# Mutating a minibinder against an MBL fold metallo-hydrolase

Target, an MBL fold metallo-hydrolase from unclassified Mesosutterella (possibly a single domain): MNRIEAFTLTDWIPTNCYFLGNEKGEGLLIDPGAEPGRLLAELEKQGLRPLAIAITHGHFDHIGAVPELLEALQVPVFIRDEGRRYLENPLWNLSAAAGSPMTLKSPLIRYFEAGAEIVPPGAPDLTLETIPAPGHTADGTVFYSKNDGAAFVGDTIFRGSVGRTDLPGGSSAALLETLRQLLRKLPQDTRLFCGHGEPTTLSRELPGLSAMIES

Starting minibinder, 90 residues: MIEVNKDLPAELGKDSDGNEILYLLAIAVDTDEDGDRIARVAVAPMDEDPDDYEVYEISADDVDLDSDELDEEFADKVEDIVVDFLRRRR

This is the structural model for those sequences.
Amino acid sequence: MNRIEAFTLTDWIPTNCYFLGNEKGEGLLIDPGAEPGRLLAELEKQGLRPLAIAITHGHFDHIGAVPELLEALQVPVFIRDEGRRYLENPLWNLSAAAGSPMTLKSPLIRYFEAGAEIVPPGAPDLTLETIPAPGHTADGTVFYSKNDGAAFVGDTIFRGSVGRTDLPGGSSAALLETLRQLLRKLPQDTRLFCGHGEPTTLSRELPGLSAMIES
Amino acid sequence: MIEVNKDLPAELGKDSDGNEILYLLAIAVDTDEDGDRIARVAVAPMDEDPDDYEVYEISADDVDLDSDELDEEFADKVEDIVVDFLRRRR
Repeated sequence: MNRIEAFTLTDWIPTNCYFLGNEKGEGLLIDPGAEPGRLLAELEKQGLRPLAIAITHGHFDHIGAVPELLEALQVPVFIRDEGRRYLENPLWNLSAAAGSPMTLKSPLIRYFEAGAEIVPPGAPDLTLETIPAPGHTADGTVFYSKNDGAAFVGDTIFRGSVGRTDLPGGSSAALLETLRQLLRKLPQDTRLFCGHGEPTTLSRELPGLSAMIES
Repeated sequence: MIEVNKDLPAELGKDSDGNEILYLLAIAVDTDEDGDRIARVAVAPMDEDPDDYEVYEISADDVDLDSDELDEEFADKVEDIVVDFLRRRR
């Protein structure tokens, strides 16, 4: 039975990191945005072993721990191909405005194209479907686990709201199309694990999302 | 954070070939060590050089963090920053 663990990590703002793991404690680490030392200690304490890192979008508060984690874990990092610009440019990833500019380059980064699946090394039962989710950023991606009825939505959907679209690479038109696609593709009982705040379900958000789409 | 594309004086709003000058803008509001609100205004040309940006700090005491619209005085300060940035690159 797979499990989902959440770690709220804070540098600039509280940001949710998730671990999707199998019964062996092997899994995917999603959006490790800050506090790499605390995160590594908690993973070890719980016997959780990341096989890969997956990034919903390249804003600094979702990638901030990756440099130290790559050094410690030496695992692949999966991000959408449009995410390269975010990883490599402090203005695009917002770290310049946050006051602590950062970039991320590594041979361990695996850029995937739209429609790819993420297959963790040695753990195909943890495969994630990737759904393009531009809007908040151009590289936005929803990671969907059909086996677990769960989607990691980054900053596309929050409990009671949606991501802003006025930052570099954002587009309100793209967000609305993303919302239409998510409503079409995901079962309504899908659990949504958000980049910030509490988890929700697609059914709980459906009235608000439908109103946005039709307005 | 707000991307701003404002009308500029004709000679600053277009390059020597007559093309519109584009830029990237990101604004973050923070609290300094004294508890005062500041805004960091990060600006870059639309090219792809990751090192070609500047960051300016200005007061954000009157900025409404919950609003999608900037106060007019703050927006004018941001415009002055962008104009100065673009002027220095001609």

The target site combines helical residues, including Pro90, Leu91, Trp92 and Ala96 to Ala98, with loop residues such as Trp12, Leu167 and Pro168. The binder meets this largely nonpolar surface with its strands and loops.

Every structure and binding outcome here is computed, not measured. Mutations are always in the binder, and each mutant is compared with its parent, the best design so far.

## 1. Positions 26 and 42

What happens when Ala26 goes to Phe and Ala42 to Val, on neighboring strands?

Prediction: The mutant is predicted to bind more weakly. Phe26 keeps alanine's contact with target Pro168 and adds Leu91 and Leu167. However, Val42 retains only Ala97, losing Leu91, and binder Leu24 loses Trp92. The combined bulk may unseat the sheet.

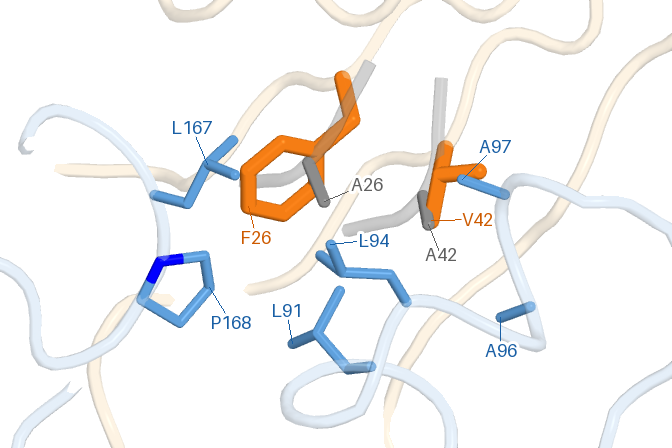
Ala26 to Phe and Ala42 to Val near Leu91, Leu167 and Pro168, with old side chains gray, new ones orange and target residues blue. Throughout, dashed lines are the polar contacts of just the one model drawn; the text goes by what most predictions agree on, which may be fewer bonds.

## 2. Positions 30 and 44

How do the strand mutations Asp30 to Ala and Ala44 to Glu fare?

Prediction: They are computed to be unfavorable. In the parent, Asp30 rests against target Trp12 and Ala44 grazes Leu91. The mutant has no reliable pose, so explanations are tentative, but a charge beside leucine could be costly.

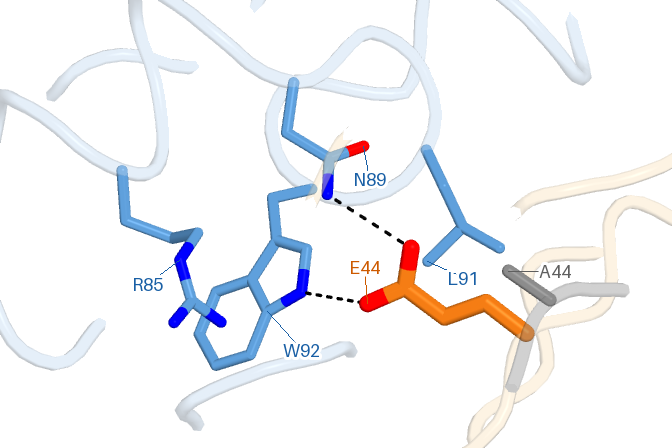
Ala44 to Glu, with target Arg85, Leu91 and Trp92.

## 3. Positions 30 and 53

What about Asp30 to Glu with the loop mutation Tyr53 to Arg?

Prediction: Much weaker binding is predicted, with no dependable pose. The parent's Tyr53 lies against target Pro90, Leu91 and Ala96, a nonpolar patch that probably suits a ring better than a flexible, charged chain. Lengthening Asp30 beside Trp12 may also contribute.

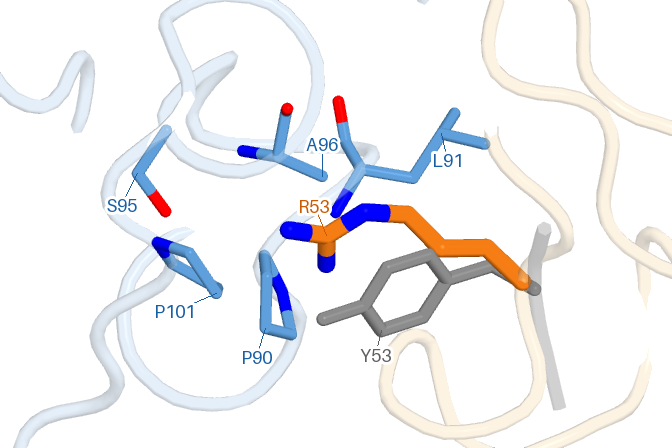
Tyr53 to Arg, overlaid on the parent's pose near target Pro90, Leu91 and Ala96.

## 4. Positions 1 and 40

What follows from Met1 to Gly at the N-terminus and Arg40 to Ala in strand 3?

Prediction: The pair is computed to be strongly unfavorable, and docking becomes uncertain. In the parent, Met1 touches target Leu167, while Arg40 lies along Ala97 to Gly99 and hydrogen-bonds to the Ala98 backbone. Both long side chains disappear, and either loss could matter.

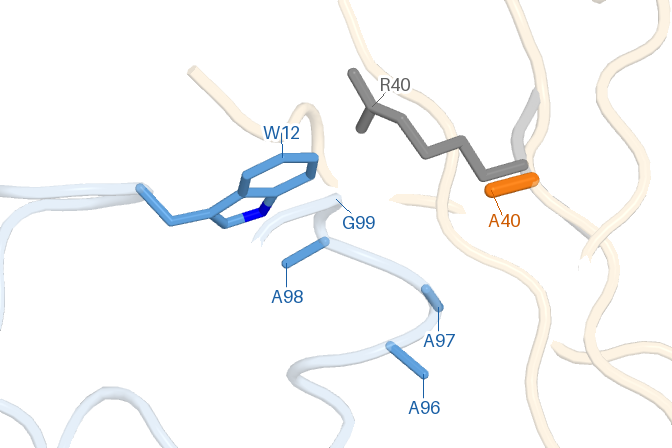
Arg40 to Ala, placed on the parent's pose beside target Ala97, Ala98 and Gly99.

## 5. Positions 1 and 53

How does binding respond to Met1 to Tyr with Tyr53 to Lys?

Prediction: The mutant is predicted to bind far more weakly. Its placement is unclear, so Tyr1 cannot be assumed to inherit the contact with target Leu167. Lys53, like arginine, offers no ring for the Pro90 patch.

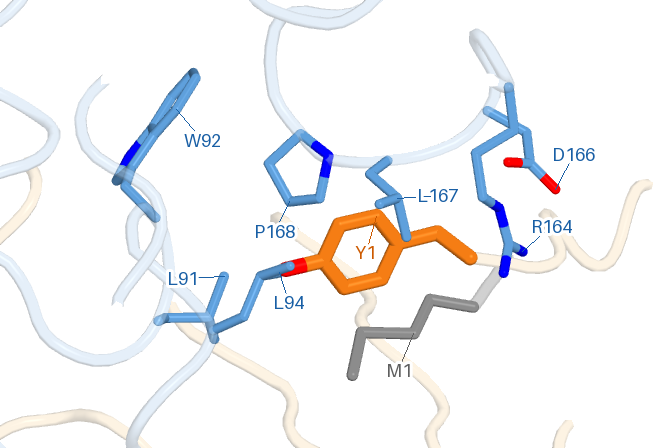
Met1 to Tyr, superimposed on the parent's pose near target Arg164, Leu167 and Pro168.

## 6. Positions 40 and 48

What if charges are swapped, Arg40 to Glu and loop residue Glu48 to Arg?

Prediction: The swap is computed to be highly unfavorable and yields no trustworthy pose. Glutamate cannot donate a side-chain hydrogen bond to the target's Ala98 backbone as arginine can. Glu48 only brushes target Arg85, but an arginine there might be repelled.

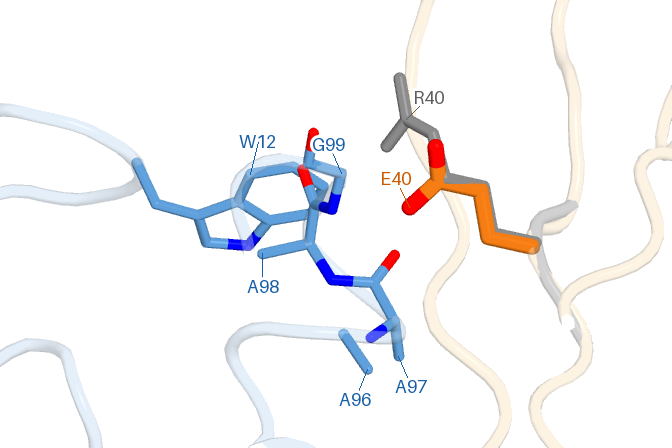
Arg40 to Glu on the parent's pose, with target Ala97 to Gly99.

## 7. Positions 1 and 55

What comes of Met1 to Glu with Val55 to Ile in strand 4?

Prediction: Binding is predicted to be much weaker, and the pose is unresolved. A charge replaces the methionine against target Leu167, while a larger side chain replaces the valine against Ala96. The charge seems the harsher change, though neither is tested alone.

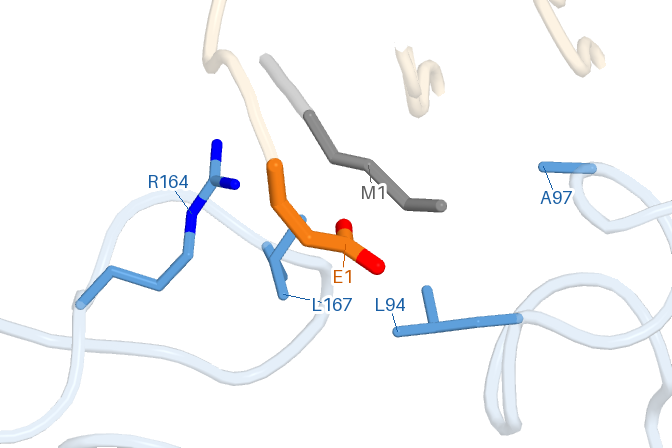
Met1 to Glu, overlaid on the parent's pose near target Arg164 and Leu167.

## 8. Positions 40 and 50

How do Arg40 to Asn and the loop mutation Pro50 to Tyr compare with the parent?

Prediction: They are computed to be strongly unfavorable, with no settled pose. Asparagine can donate hydrogen bonds but may be too short to reach the target's Ala98 backbone. Replacing Pro50, which sits against target Asn89, could also loosen the binder's loop.

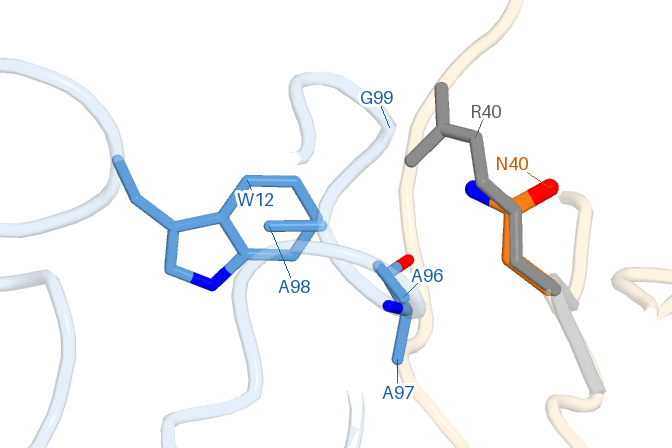
Arg40 to Asn, placed on the parent's pose by target Ala97 to Gly99.

## 9. Positions 43 and 53

What is the effect of Val43 to Ala in strand 3 with Tyr53 to Met?

Prediction: The mutant is predicted to bind far more weakly and cannot be placed reliably. Methionine is nonpolar, so the target's Pro90 patch may need a ring's shape as well. Val43 hardly reaches target Leu91, but shrinking it could disturb the binder's own fold.

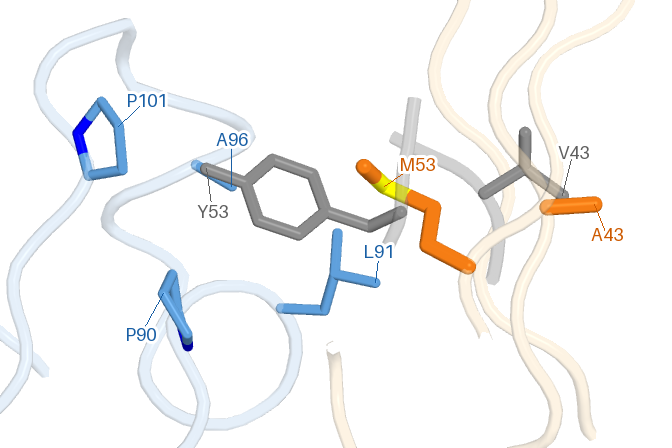
Tyr53 to Met and Val43 to Ala, with target Pro90, Leu91 and Ala96.

## 10. Positions 26 and 28

What do Ala26 to Val and Ala28 to Met, both in strand 2, produce?

Prediction: This mutant is predicted to bind more tightly and becomes the parent. Val26 keeps target Pro168 and adds Leu91 and Ala97. Met28 keeps Trp12 and Ala97 and adds Phe60 and Ala98. Although binder Ala42 loses Leu91, these moderately larger nonpolar side chains appear to fill spare room.

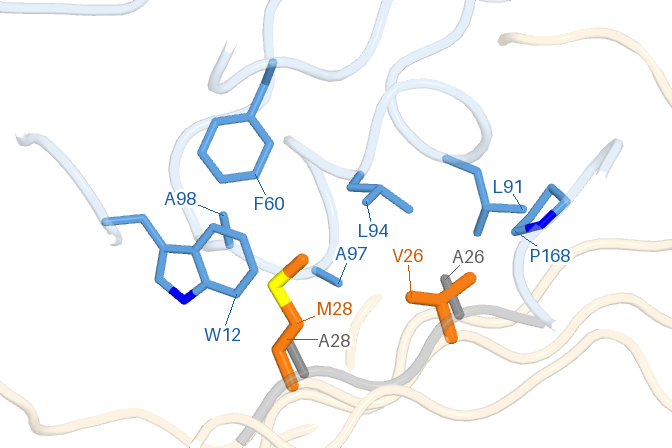
Ala26 to Val and Ala28 to Met among target Trp12, Phe60, Leu91, Ala97 and Pro168.

## 11. Positions 2 and 53

Where does Ile2 to Lys in strand 1 lead, together with Tyr53 to Phe?

Prediction: Predicted binding is essentially unchanged, and the parent stays. Lys2 gives up isoleucine's contact with target Trp12, which binder Asp30 now touches. Phe53 meets Pro90 and Ala96 just as tyrosine does, suggesting that the ring matters more than the hydroxyl.

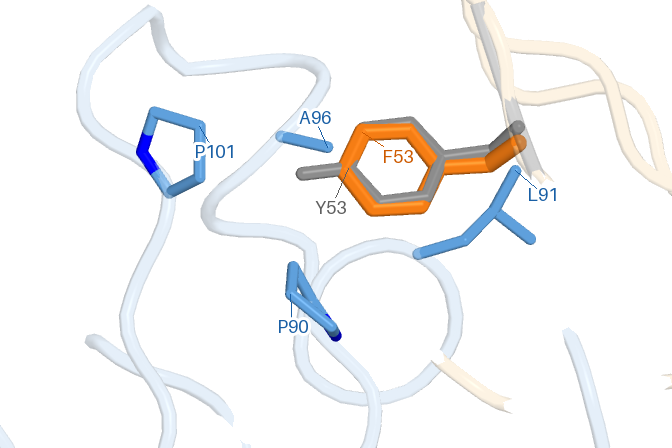
Tyr53 to Phe beside target Pro90 and Ala96.

## 12. Positions 40 and 53

What results from Arg40 to Glu with Tyr53 to Ile?

Prediction: The combination is computed to be highly unfavorable, leaving the pose in doubt. It removes both the hydrogen-bond donor for target Ala98 and the ring against Pro90 and Ala96. Their separate costs are unknown.

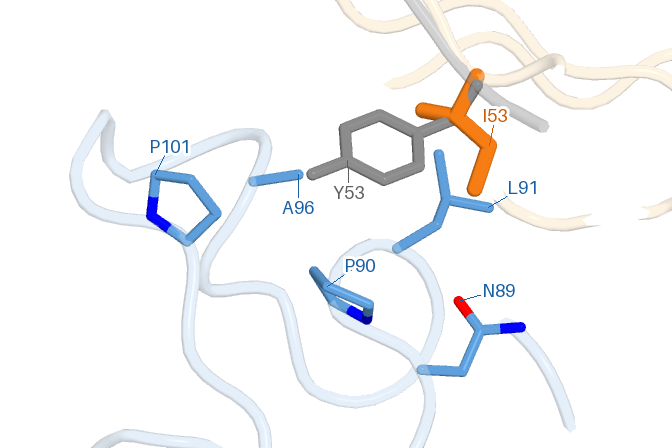
Tyr53 to Ile, superimposed on the parent's pose near target Pro90 and Ala96.

## 13. Positions 6 and 28

How does the loop mutation Lys6 to His fare with Met28 to Tyr?

Prediction: Far weaker binding is predicted, without a credible pose. Lys6 only skims target Asp166, whereas Met28 nestles among Trp12, Phe60, Ala97 and Ala98. A rigid tyrosine ring may not fit where flexible methionine does.

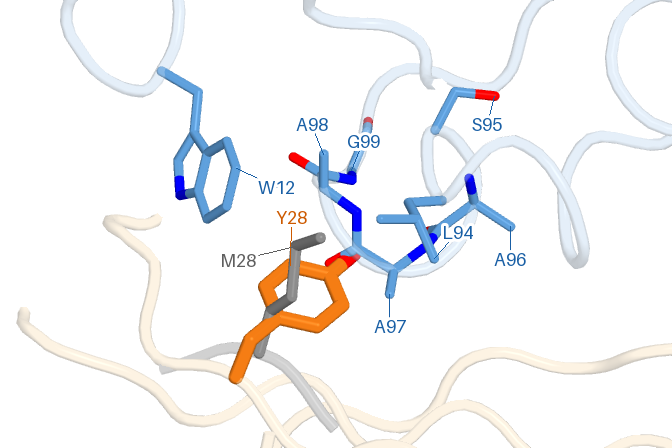
Met28 to Tyr on the parent's pose, with target Trp12, Ala97 and Ala98.

## 14. Positions 3 and 28

What happens with Glu3 to Phe in strand 1 and Met28 to Ala?

Prediction: The mutant is predicted to bind much more tightly and becomes the parent. Glu3 has no lasting target contact, but Phe3 packs against Trp12, Phe60 and Leu94, and its backbone hydrogen-bonds to Arg164. Ala28 keeps only Ala97. Binder Met1 now touches Trp12 and Ala98, with a backbone hydrogen bond to Trp12. The ring seems to take over the aromatic patch that Met28 vacates, so the mutations may cooperate.

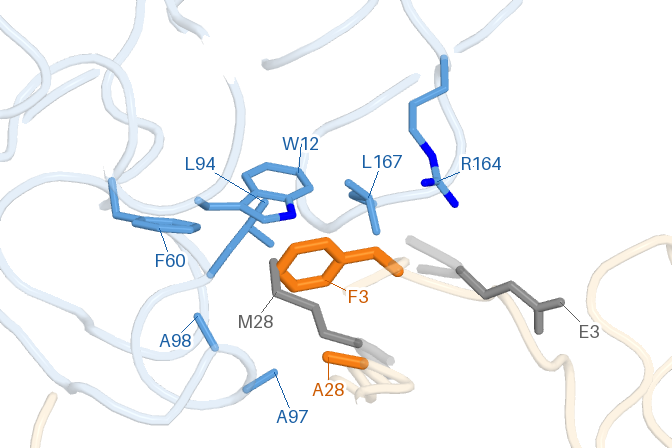
Glu3 to Phe and Met28 to Ala near target Trp12, Phe60, Leu94 and Arg164.

## 15. Positions 6 and 13

What do the loop mutations Lys6 to His and Gly13 to Thr bring?

Prediction: They are computed to be favorable, and both carry forward. Neither position touches the target consistently before or after, so contacts do not explain the gain.

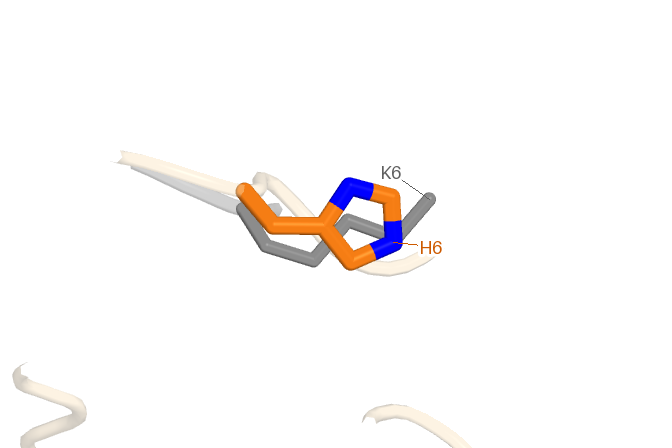
Lys6 to His, with no target residue near enough to draw.

## 16. Positions 31 and 71

What about Thr31 to Leu in strand 2 and Asp71 to Pro in a loop?

Prediction: The pair is computed to be about neutral, so the parent is kept. Neither the old nor the new residues make stable target contacts.

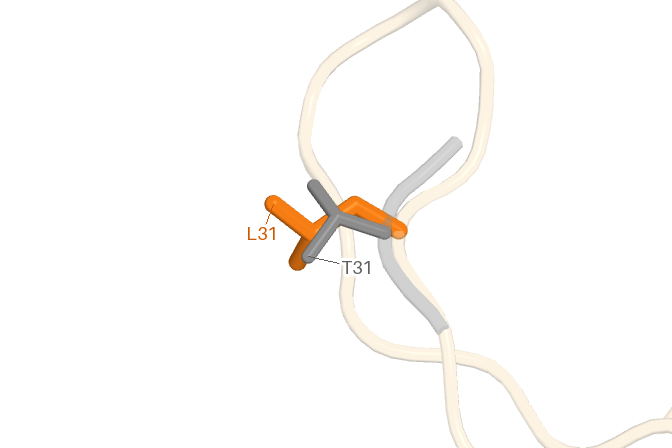
Thr31 to Leu, with no target residue in drawing range.

## What this target wants

The best design is mutant 15, carrying Glu3 to Phe, Lys6 to His, Gly13 to Thr and Ala26 to Val. It is predicted to bind much more tightly than the starting design, with a confidently modelled interface.

Its sequence: MIFVNHDLPAELTKDSDGNEILYLLVIAVDTDEDGDRIARVAVAPMDEDPDDYEVYEISADDVDLDSDELDEEFADKVEDIVVDFLRRRR

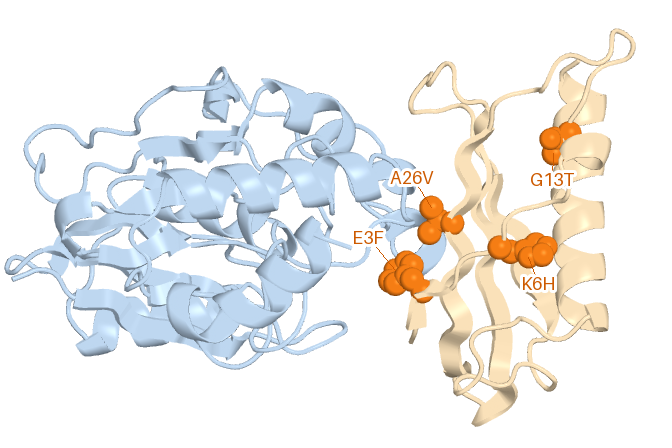
The final complex, with the target pale blue, the binder pale orange and side chains that differ from the start as orange spheres.

The predictions favor nonpolar side chains sized to the available space. Binder Phe3 covers target Trp12, Phe60 and Leu94, with a small alanine at position 28 and Met1 against Trp12 and Ala98. Val26, Leu24 and Ala42 gather around target Leu91. An aromatic ring at 53, tyrosine or phenylalanine, suits Pro90 and Ala96, supported by Val55.

Polar contacts complete the modelled interface. Binder Arg40 hydrogen-bonds to the backbone of target Ala97 and Ala98, Glu48 forms a salt bridge with Arg85, and the backbones of Met1 and Phe3 bond to Trp12 and Arg164.

The predictions argue against replacing Arg40 or Met1, removing the ring at 53, placing large rings at 26 or 28, and adding charge beside target Leu91. Because every mutant carries paired mutations, these preferences remain inferences, best supported where they recur with different partners.